The target is a bacterial peptidase C51 domain-containing protein, possibly just one domain of it: MKIIKTALTQYGIKEVAGLKDHPQIVNYFTTLGYDGEKLKDETAWCSAFANWVAKTAGYEYSKKLHARSWLHIGTSTNNPQLGDVVVLWREKPSSWKGHVGFFIKETNRYVYLLGGNQGNSVSIKAYPKNRVLDYRKLRKNG

The starting design was a 92-residue minibinder: DSEKDYNLVKEILENGKFKVDHKEGKRLAVRVQRMKDGKLEQVYIYFDKVGDELEPMVIILLYENEKGEDVVESLDVTPELRKLIKEFMKQQ

Here is the predicted structure of the unmutated complex.
């Protein structure tokens, strides 16, 4: 799965407490045509990371920095597979806020995502399944 | 098959180079990788620390198969893999 292989090359890239973003975090924004130096301190980067991975792996991507943009990308699925996109709500399901990452596995109560800006890093993190808005299967370009 | 996956993980752990990729609170992520016959093989392991125990929660195996294709698998954390990984971590 090229999505997960690509994302794993970035594993452990992190912000350091009290320091600005890693240069590669800036590059996630710049690769999409945004001013990464300006945005790195003002914008959560989970969607920038997801876009960078999908683009680099040759898949469709949202091109947008907000996590819920991914609700319009790919095909909805009830049976997520390794590398599918997971969109989570933040604060409330009705909020505009969200989080996005790539599906690794699930348990009865949790879903594990490989994503950016998880603990200030590219890492794997578990989330309650009741936070899932949707799972999206990406299509390969070409 | 689970036996083939177990044996490959065991070989990578025994012969590969260990690196801590990320540590945050109760979470630890490590990788072990080796070159075999010019091909890179890797195991990523994500842990939660429960008390004094490191519990492996995610195991991702990456290798190149006999056809030259990249394989990426999320392995079930079987009792056998759990024991193997915990024993390996004690030596680190």
């Amino acid at each position: 799965m090229k999505i997960i292989k690509t994302a794993l090359t970035q594993y452990g890239i992190k912000e350091v407490a009290g320091l600005k973003d890693h240069p590669q975090i800036v590059n996630y924004f710049t690769t999409l045509g945004y001013d990464g130096e300006k945005l790195k301190d003002e914008t959560a980067w989970c969607s920038a990371f997801a876009n960078w991975v999908a683009k680099t792996a040759g898949y469709e991507y949202s091109k947008k920095l907000h996590a819920r943009s991914w609700l319009h990308i790919g095909t909805s699925t009830n049976n997520p597979q390794l590398g599918d996109v997971v969109v989570l709500w933040r604060e409330k399901p009705s909020s505009w806020k969200g989080h996005v990452g790539f599906f690794i596995k699930e348990t009865n109560r949790y879903v594990y995502l490989l994503g950016g800006n998880q603990g200030n890093s590219v890492s794997i993190k578990a989330y309650p399944k009741n936070r899932v808005l949707d799972y999206r299967k990406l299509r390969k370009n070409g | 098959d689970s036996e083939k996956d177990y044996n490959l993980v065991k070989e990578i752990l025994e012969n590969g180079k260990f690196k801590v990729d990320h540590k945050e609170g109760k979470r630890l992520a490590v990788r072990v990788q080796r070159m075999k016959d010019g091909k890179l093989e890797q195991v990523y392991i994500y842990f939660d620390k429960v008390g004094d125990e490191l519990e492996p929660m995610v195991i991702i195996l990456l290798y190149e198969n006999e056809k030259g294709e990249d394989v990426v698998e999320s392995l079930d954390v079987t009792p056998e893999l759990r024991k193997l990984i915990k024993e390996f971590m004690k030596q680190q």

The site combined a target helix bearing Ile4, Lys5 and Leu8, a loop presenting Tyr11, and strands carrying Ile104, Lys105, Tyr112 and Ser121 through Lys125. The binder met it with five strands, the fourth laying Val58, Ile60 and Leu62 across a largely hydrophobic patch.

All structures, and all verdicts on whether a change helped binding, harmed it or left it alone, were computed rather than measured. Each trial altered the reference, meaning the best binder so far, and was compared with it.

The first trial put arginine in place of Ile60, and predicted affinity fell sharply. The isoleucine had rested against the target's Leu8 and Ile104, and the variant could not be placed reliably. A long, charged side chain probably suited those oily neighbours poorly.

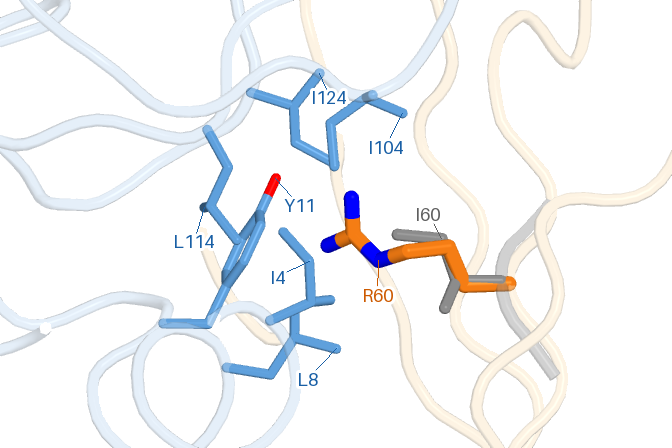
Arginine in place of Ile60, overlaid on the reference pose near target Leu8 and Ile104, with the old side chain gray, the new one orange and target residues blue. Each close-up shows one of several predicted models, with close polar atoms joined by dashes; the description keeps to bonds found in a majority of the models.

With phenylalanine in place of Ser74, on strand 5, the binder was predicted to bind far worse. Serine had only grazed the target's Leu82, Ile104 and Lys105. There may have been no room for a ring, though the model was too uncertain to show a clash.

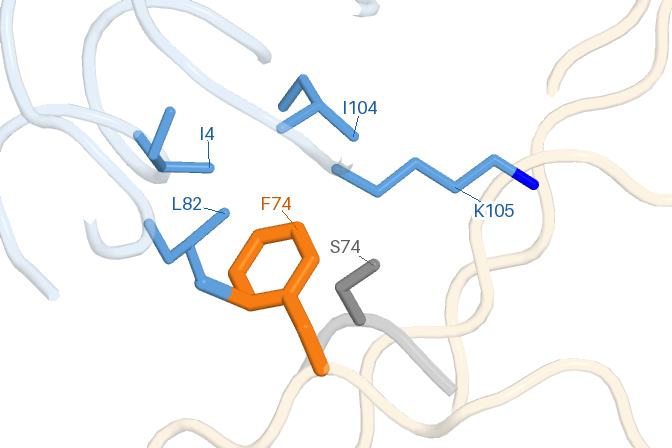
Phenylalanine in place of Ser74, near target Leu82, Ile104 and Lys105.

Threonine in place of Ile60 was far inferior by the score and gave no dependable complex. Threonine is branched like isoleucine but smaller and more polar. Together with the arginine result, this suggested that the target's Leu8 and Ile104 needed a fully nonpolar partner.

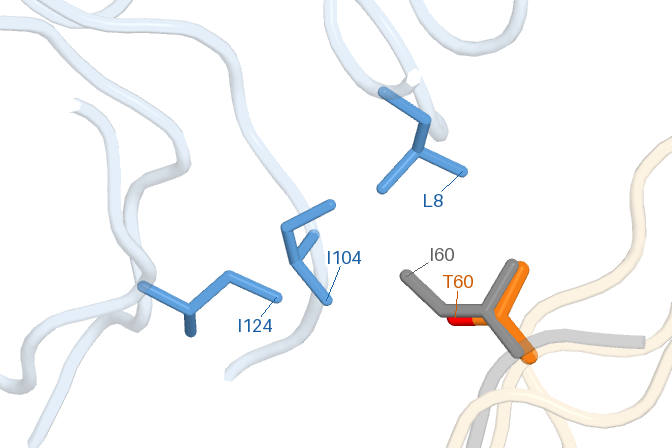
Threonine in place of Ile60, near target Leu8, Ile104 and Ile124.

Phenylalanine in place of Val72, on strand 5, greatly reduced predicted binding. Valine had sat against Ile4 of the target helix, whereas the variant's position was unclear. Both residues are hydrophobic, so size or shape was the likelier problem.

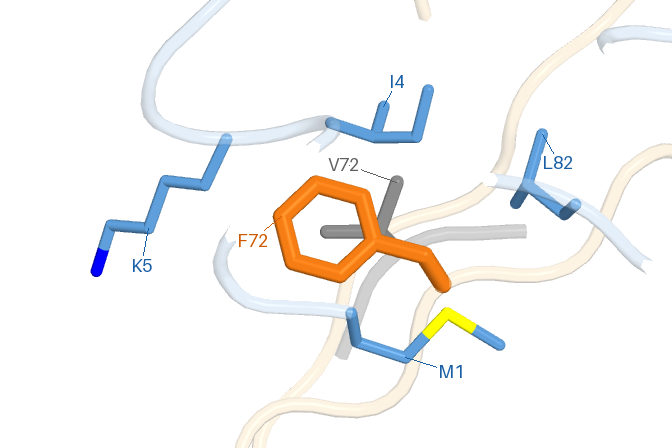
Phenylalanine in place of Val72, near target Met1, Ile4 and Lys5.

Next came leucine in place of Tyr46, on strand 3, with tyrosine in place of Ser74, and predicted affinity fell steeply. The pair removed a ring that had lain against the target's Tyr112 and Ile124 and added one where phenylalanine had fared badly. No trustworthy structure emerged, and either change could have been responsible.

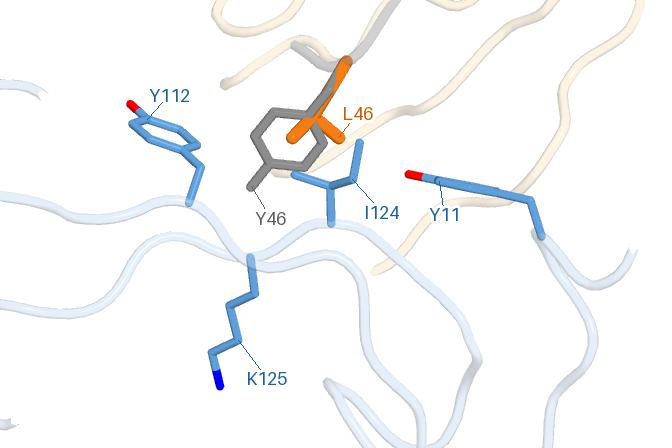
Leucine in place of Tyr46, overlaid on the reference pose near target Tyr112 and Ile124.

Lysine in place of Arg27, on strand 2, together with phenylalanine in place of Leu62 was predicted to bind worse. Arg27 had brushed the target's Lys125, while Leu62 had leaned on its Leu8. Preserving charge and hydrophobicity was not enough, but the uncertain model did not say why.

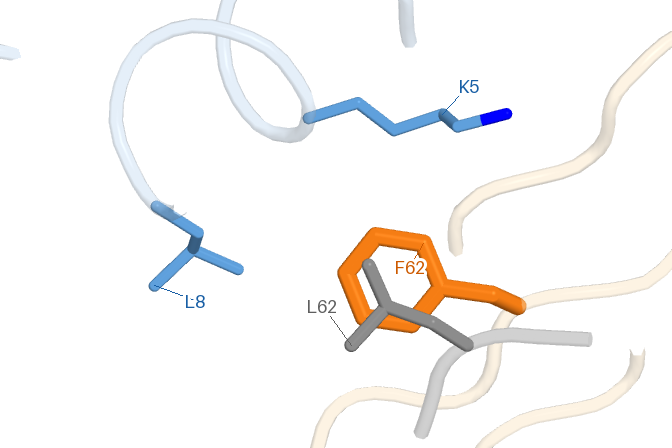
Phenylalanine in place of Leu62, near target Lys5 and Leu8.

Predicted binding was much reduced by tryptophan in place of Asp70, on strand 5. The aspartate had formed a salt bridge with the target's Lys5. A bulky, neutral ring cannot supply that pairing, which may explain why no convincing complex appeared.

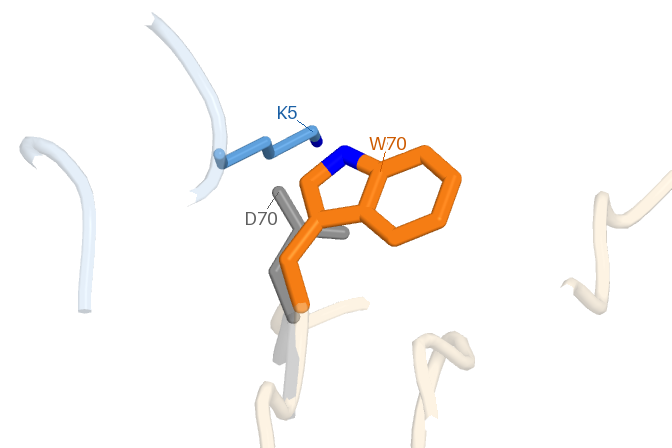
Tryptophan in place of Asp70, overlaid on the reference pose beside target Lys5.

Arginine in place of Val58 was far inferior by the score. Valine had nestled among the target's Ile104, Lys105, Tyr112 and Ile124. The variant had no reliable placement, plausibly because this pocket could not house a large, charged group.

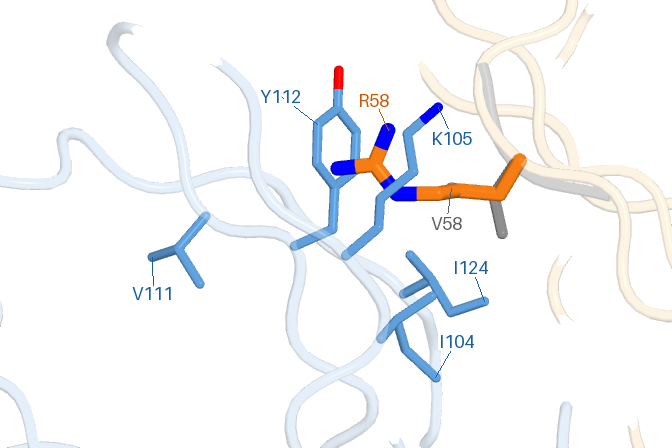
Arginine in place of Val58, overlaid on the reference pose among target Ile104, Lys105, Tyr112 and Ile124.

With histidine in place of Tyr46, predicted affinity rose greatly. Histidine kept the packing against the target's Tyr112 and Ile124 and added a hydrogen bond to the Ile124 backbone. The binder's Arg27 also gained hydrogen bonds, to target Ser123 and the backbones of Gln118 and Ile124. The smaller ring, with its polar nitrogens, seemingly let both residues engage the target strand. This variant became the reference.

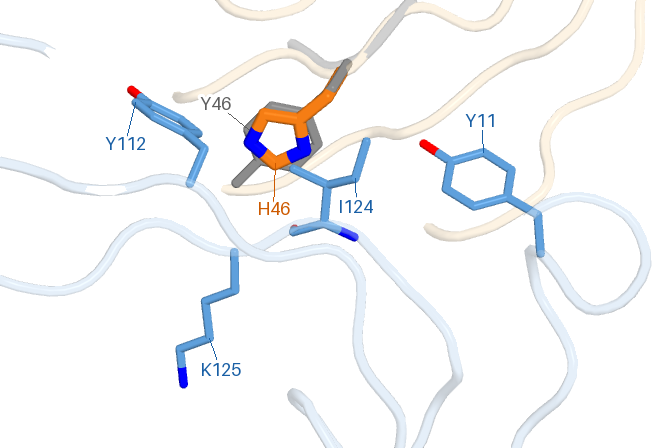
Histidine in place of Tyr46, near target Tyr11, Tyr112 and Ile124.

A trial combining arginine in place of His46 with tyrosine in place of Glu73, on strand 5, was predicted to bind far worse. Its geometry was unresolved. Glu73 had scarcely reached the target's Leu82, so losing histidine's packing and hydrogen bond seemed the likelier cause, though neither change was tested alone.

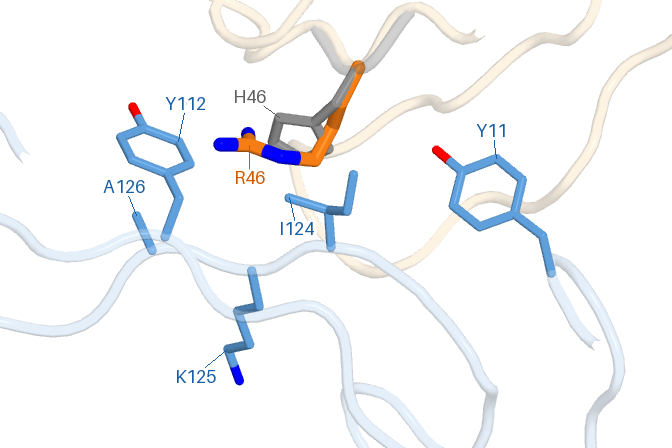
Arginine in place of His46, overlaid on the reference pose near target Tyr112, Ile124 and Lys125.

On strand 2, histidine in place of Arg27 and tryptophan in place of Arg31 sharply reduced predicted binding. Arg27 had bonded to the target's Gln118, Ser123 and Ile124, and Arg31 to the backbone of its Tyr11. No credible complex resulted; perhaps the rings could not reproduce the reach of one or both arginines.

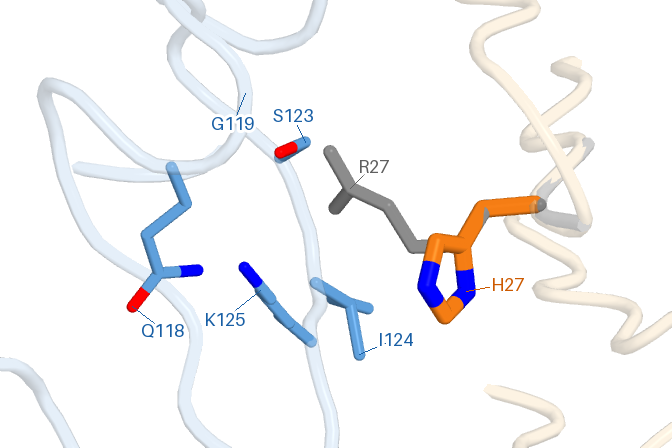
Histidine in place of Arg27, overlaid on the reference pose near target Gln118, Ser123 and Ile124.

Tyrosine in place of His22, on strand 1, with lysine in place of Glu73 was superior by the score. Histidine had hydrogen-bonded to the target's Ser121 and touched Ser123. Tyrosine kept the Ser123 contact, lay against target Tyr11, and hydrogen-bonded to both Tyr11 and the Ile124 backbone. Position 73 still only skimmed target Leu82. The contacts pointed toward the tyrosine without isolating its effect, and both changes entered the reference.

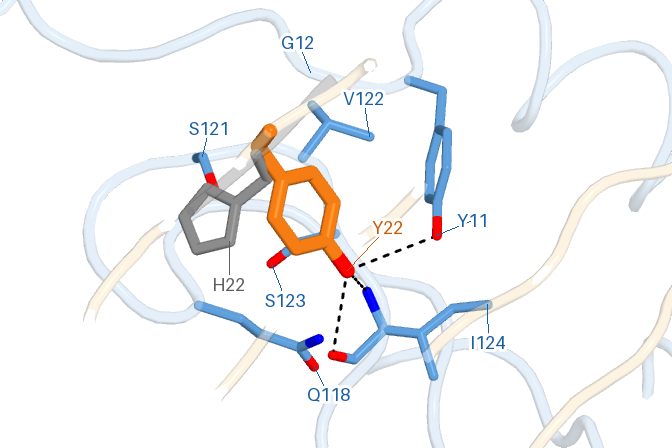
Tyrosine in place of His22, near target Tyr11, Ser121, Ser123 and Ile124.

Glutamate in place of Val58 with methionine in place of Val72 made predicted affinity fall a long way, leaving no dependable model. Val58 had filled the pocket by the target's Ile104, and Val72 had touched its Met1 and Ile4. Burying a charge at 58 was probably costly, as with arginine, but methionine may have contributed.

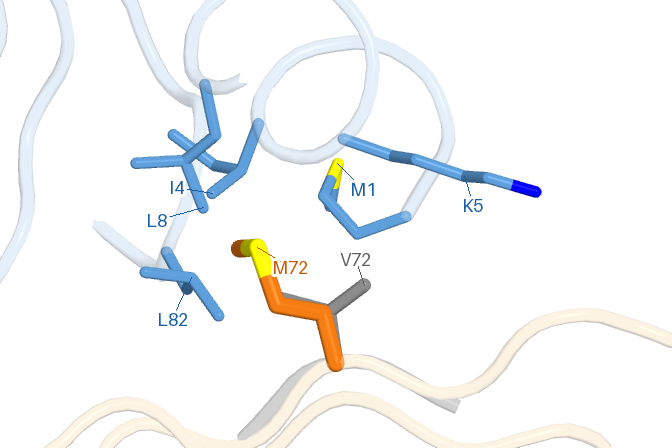
Methionine in place of Val72, overlaid on the reference pose near target Met1 and Ile4.

Aspartate in place of Tyr22 was predicted to bind far worse. It made no lasting contact where the ring had met target Tyr11, Ser123 and Ile124, and the binder's Arg27 lost its hydrogen bonds too. A negative charge here may have drawn that arginine away from the target.

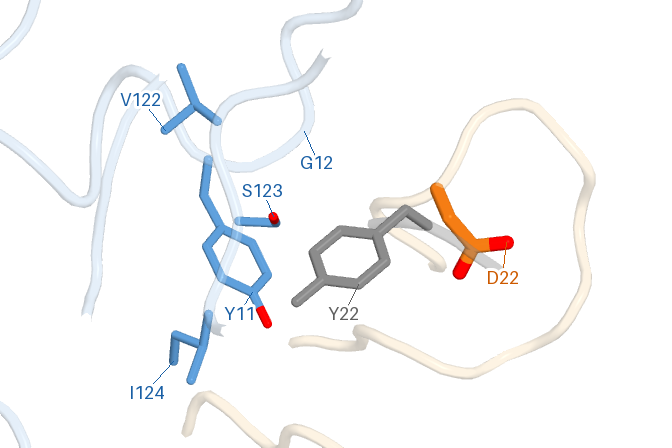
Aspartate in place of Tyr22, near target Tyr11, Ser123 and Ile124.

Glutamate in place of Asp48, on strand 3, left predicted binding about unchanged. A hydrogen bond to the target's Tyr112 gave way to glancing contact with Tyr112 and Ala126, and the binder's His46 stopped packing against that tyrosine. These losses apparently mattered little, and the reference kept aspartate.

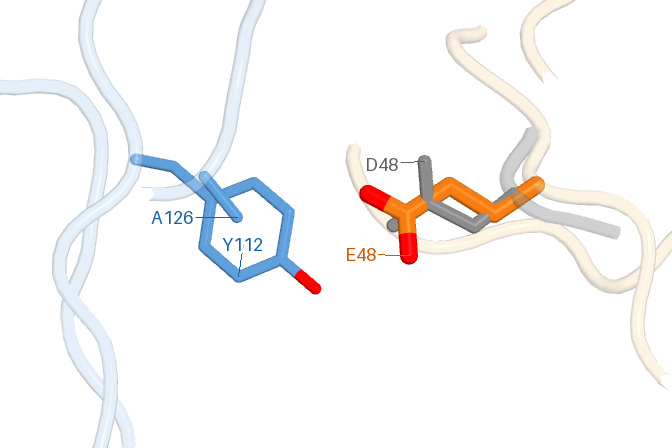
Glutamate in place of Asp48, near target Tyr112 and Ala126.

Isoleucine in place of Asp21, on strand 1, improved predicted binding. Both residues lay against the target's Tyr11, but a hydrocarbon presumably suited the ring better than a carboxylate. Nearby, the binder's Glu24 gained a salt bridge to target Lys14, while Tyr22 picked up contact with target Ser121 and lost its bond to the Ile124 backbone. The isoleucine was carried forward.

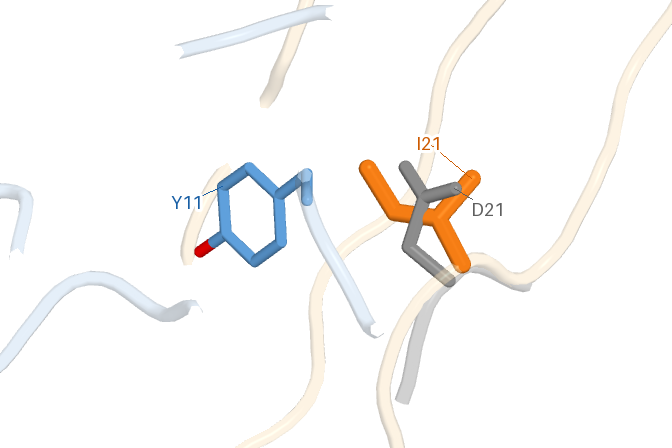
Isoleucine in place of Asp21, beside target Tyr11.

Leucine in place of Lys73 was about level by the score and was not kept. Either side chain hardly met the target's Leu82. The binder's Ser74 now settled against that residue, with no evident benefit.

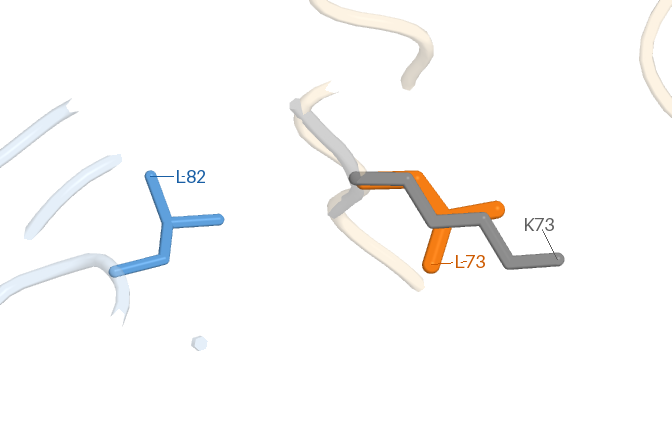
Leucine in place of Lys73, beside target Leu82.

With isoleucine in place of Val72, predicted affinity held roughly steady, so valine stayed. Isoleucine kept contact with the target's Met1 and traded Ile4 for Lys5 and Leu82, while the binder's Leu62 lost touch with Lys5. The position seemed to accept one extra carbon far more readily than a ring.

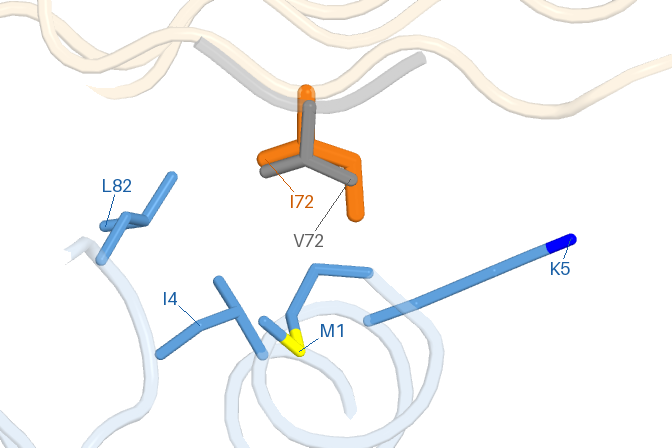
Isoleucine in place of Val72, near target Met1, Ile4, Lys5 and Leu82.

Glycine in place of Tyr22 was predicted to bind about as well, and the reference stood. Packing against the target's Tyr11, Ser121 and Ser123 vanished, as did the salt bridge from binder Glu24, so the contacts did not explain the result. With Ile21 present, at least, the ring looked dispensable, hinting that aspartate's earlier penalty came from its charge.

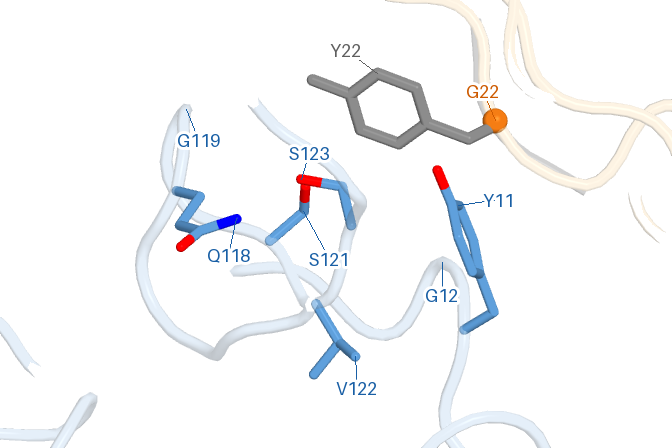
Glycine in place of Tyr22, near target Tyr11, Ser121 and Ser123.

The best design overall carried isoleucine in place of Asp21, tyrosine in place of His22, histidine in place of Tyr46 and lysine in place of Glu73. It was far superior to the start by the score, and its interface was modelled with confidence.

Its sequence was: DSEKDYNLVKEILENGKFKVIYKEGKRLAVRVQRMKDGKLEQVYIHFDKVGDELEPMVIILLYENEKGEDVVKSLDVTPELRKLIKEFMKQQ

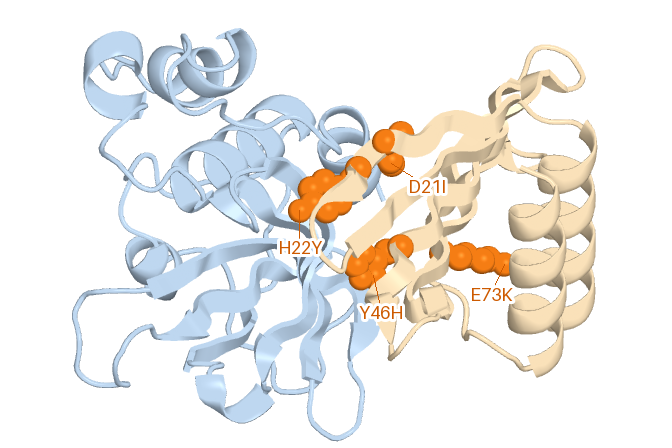
The whole final complex, with the target pale blue, the binder pale orange and side chains that differ from the start shown as orange spheres.

Against this target, the predictions favored compact aliphatic side chains at binder positions 58, 60, 62 and 72, covering the target's Ile4, Leu8, Ile104 and Ile124, with aspartate at 70 to pair with its Lys5. Beside that patch, they favored histidine at 46 and arginine at 27, a combination that brought hydrogen bonds to the target backbone, and a nonpolar residue at 21 against target Tyr11.

There was more freedom at binder positions 48 and 73, and at 22, which accepted tyrosine or glycine. The predictions argued against charge at 58, polar or charged residues at 60, aspartate at 22, and large aromatic rings at 70, 72 or 74.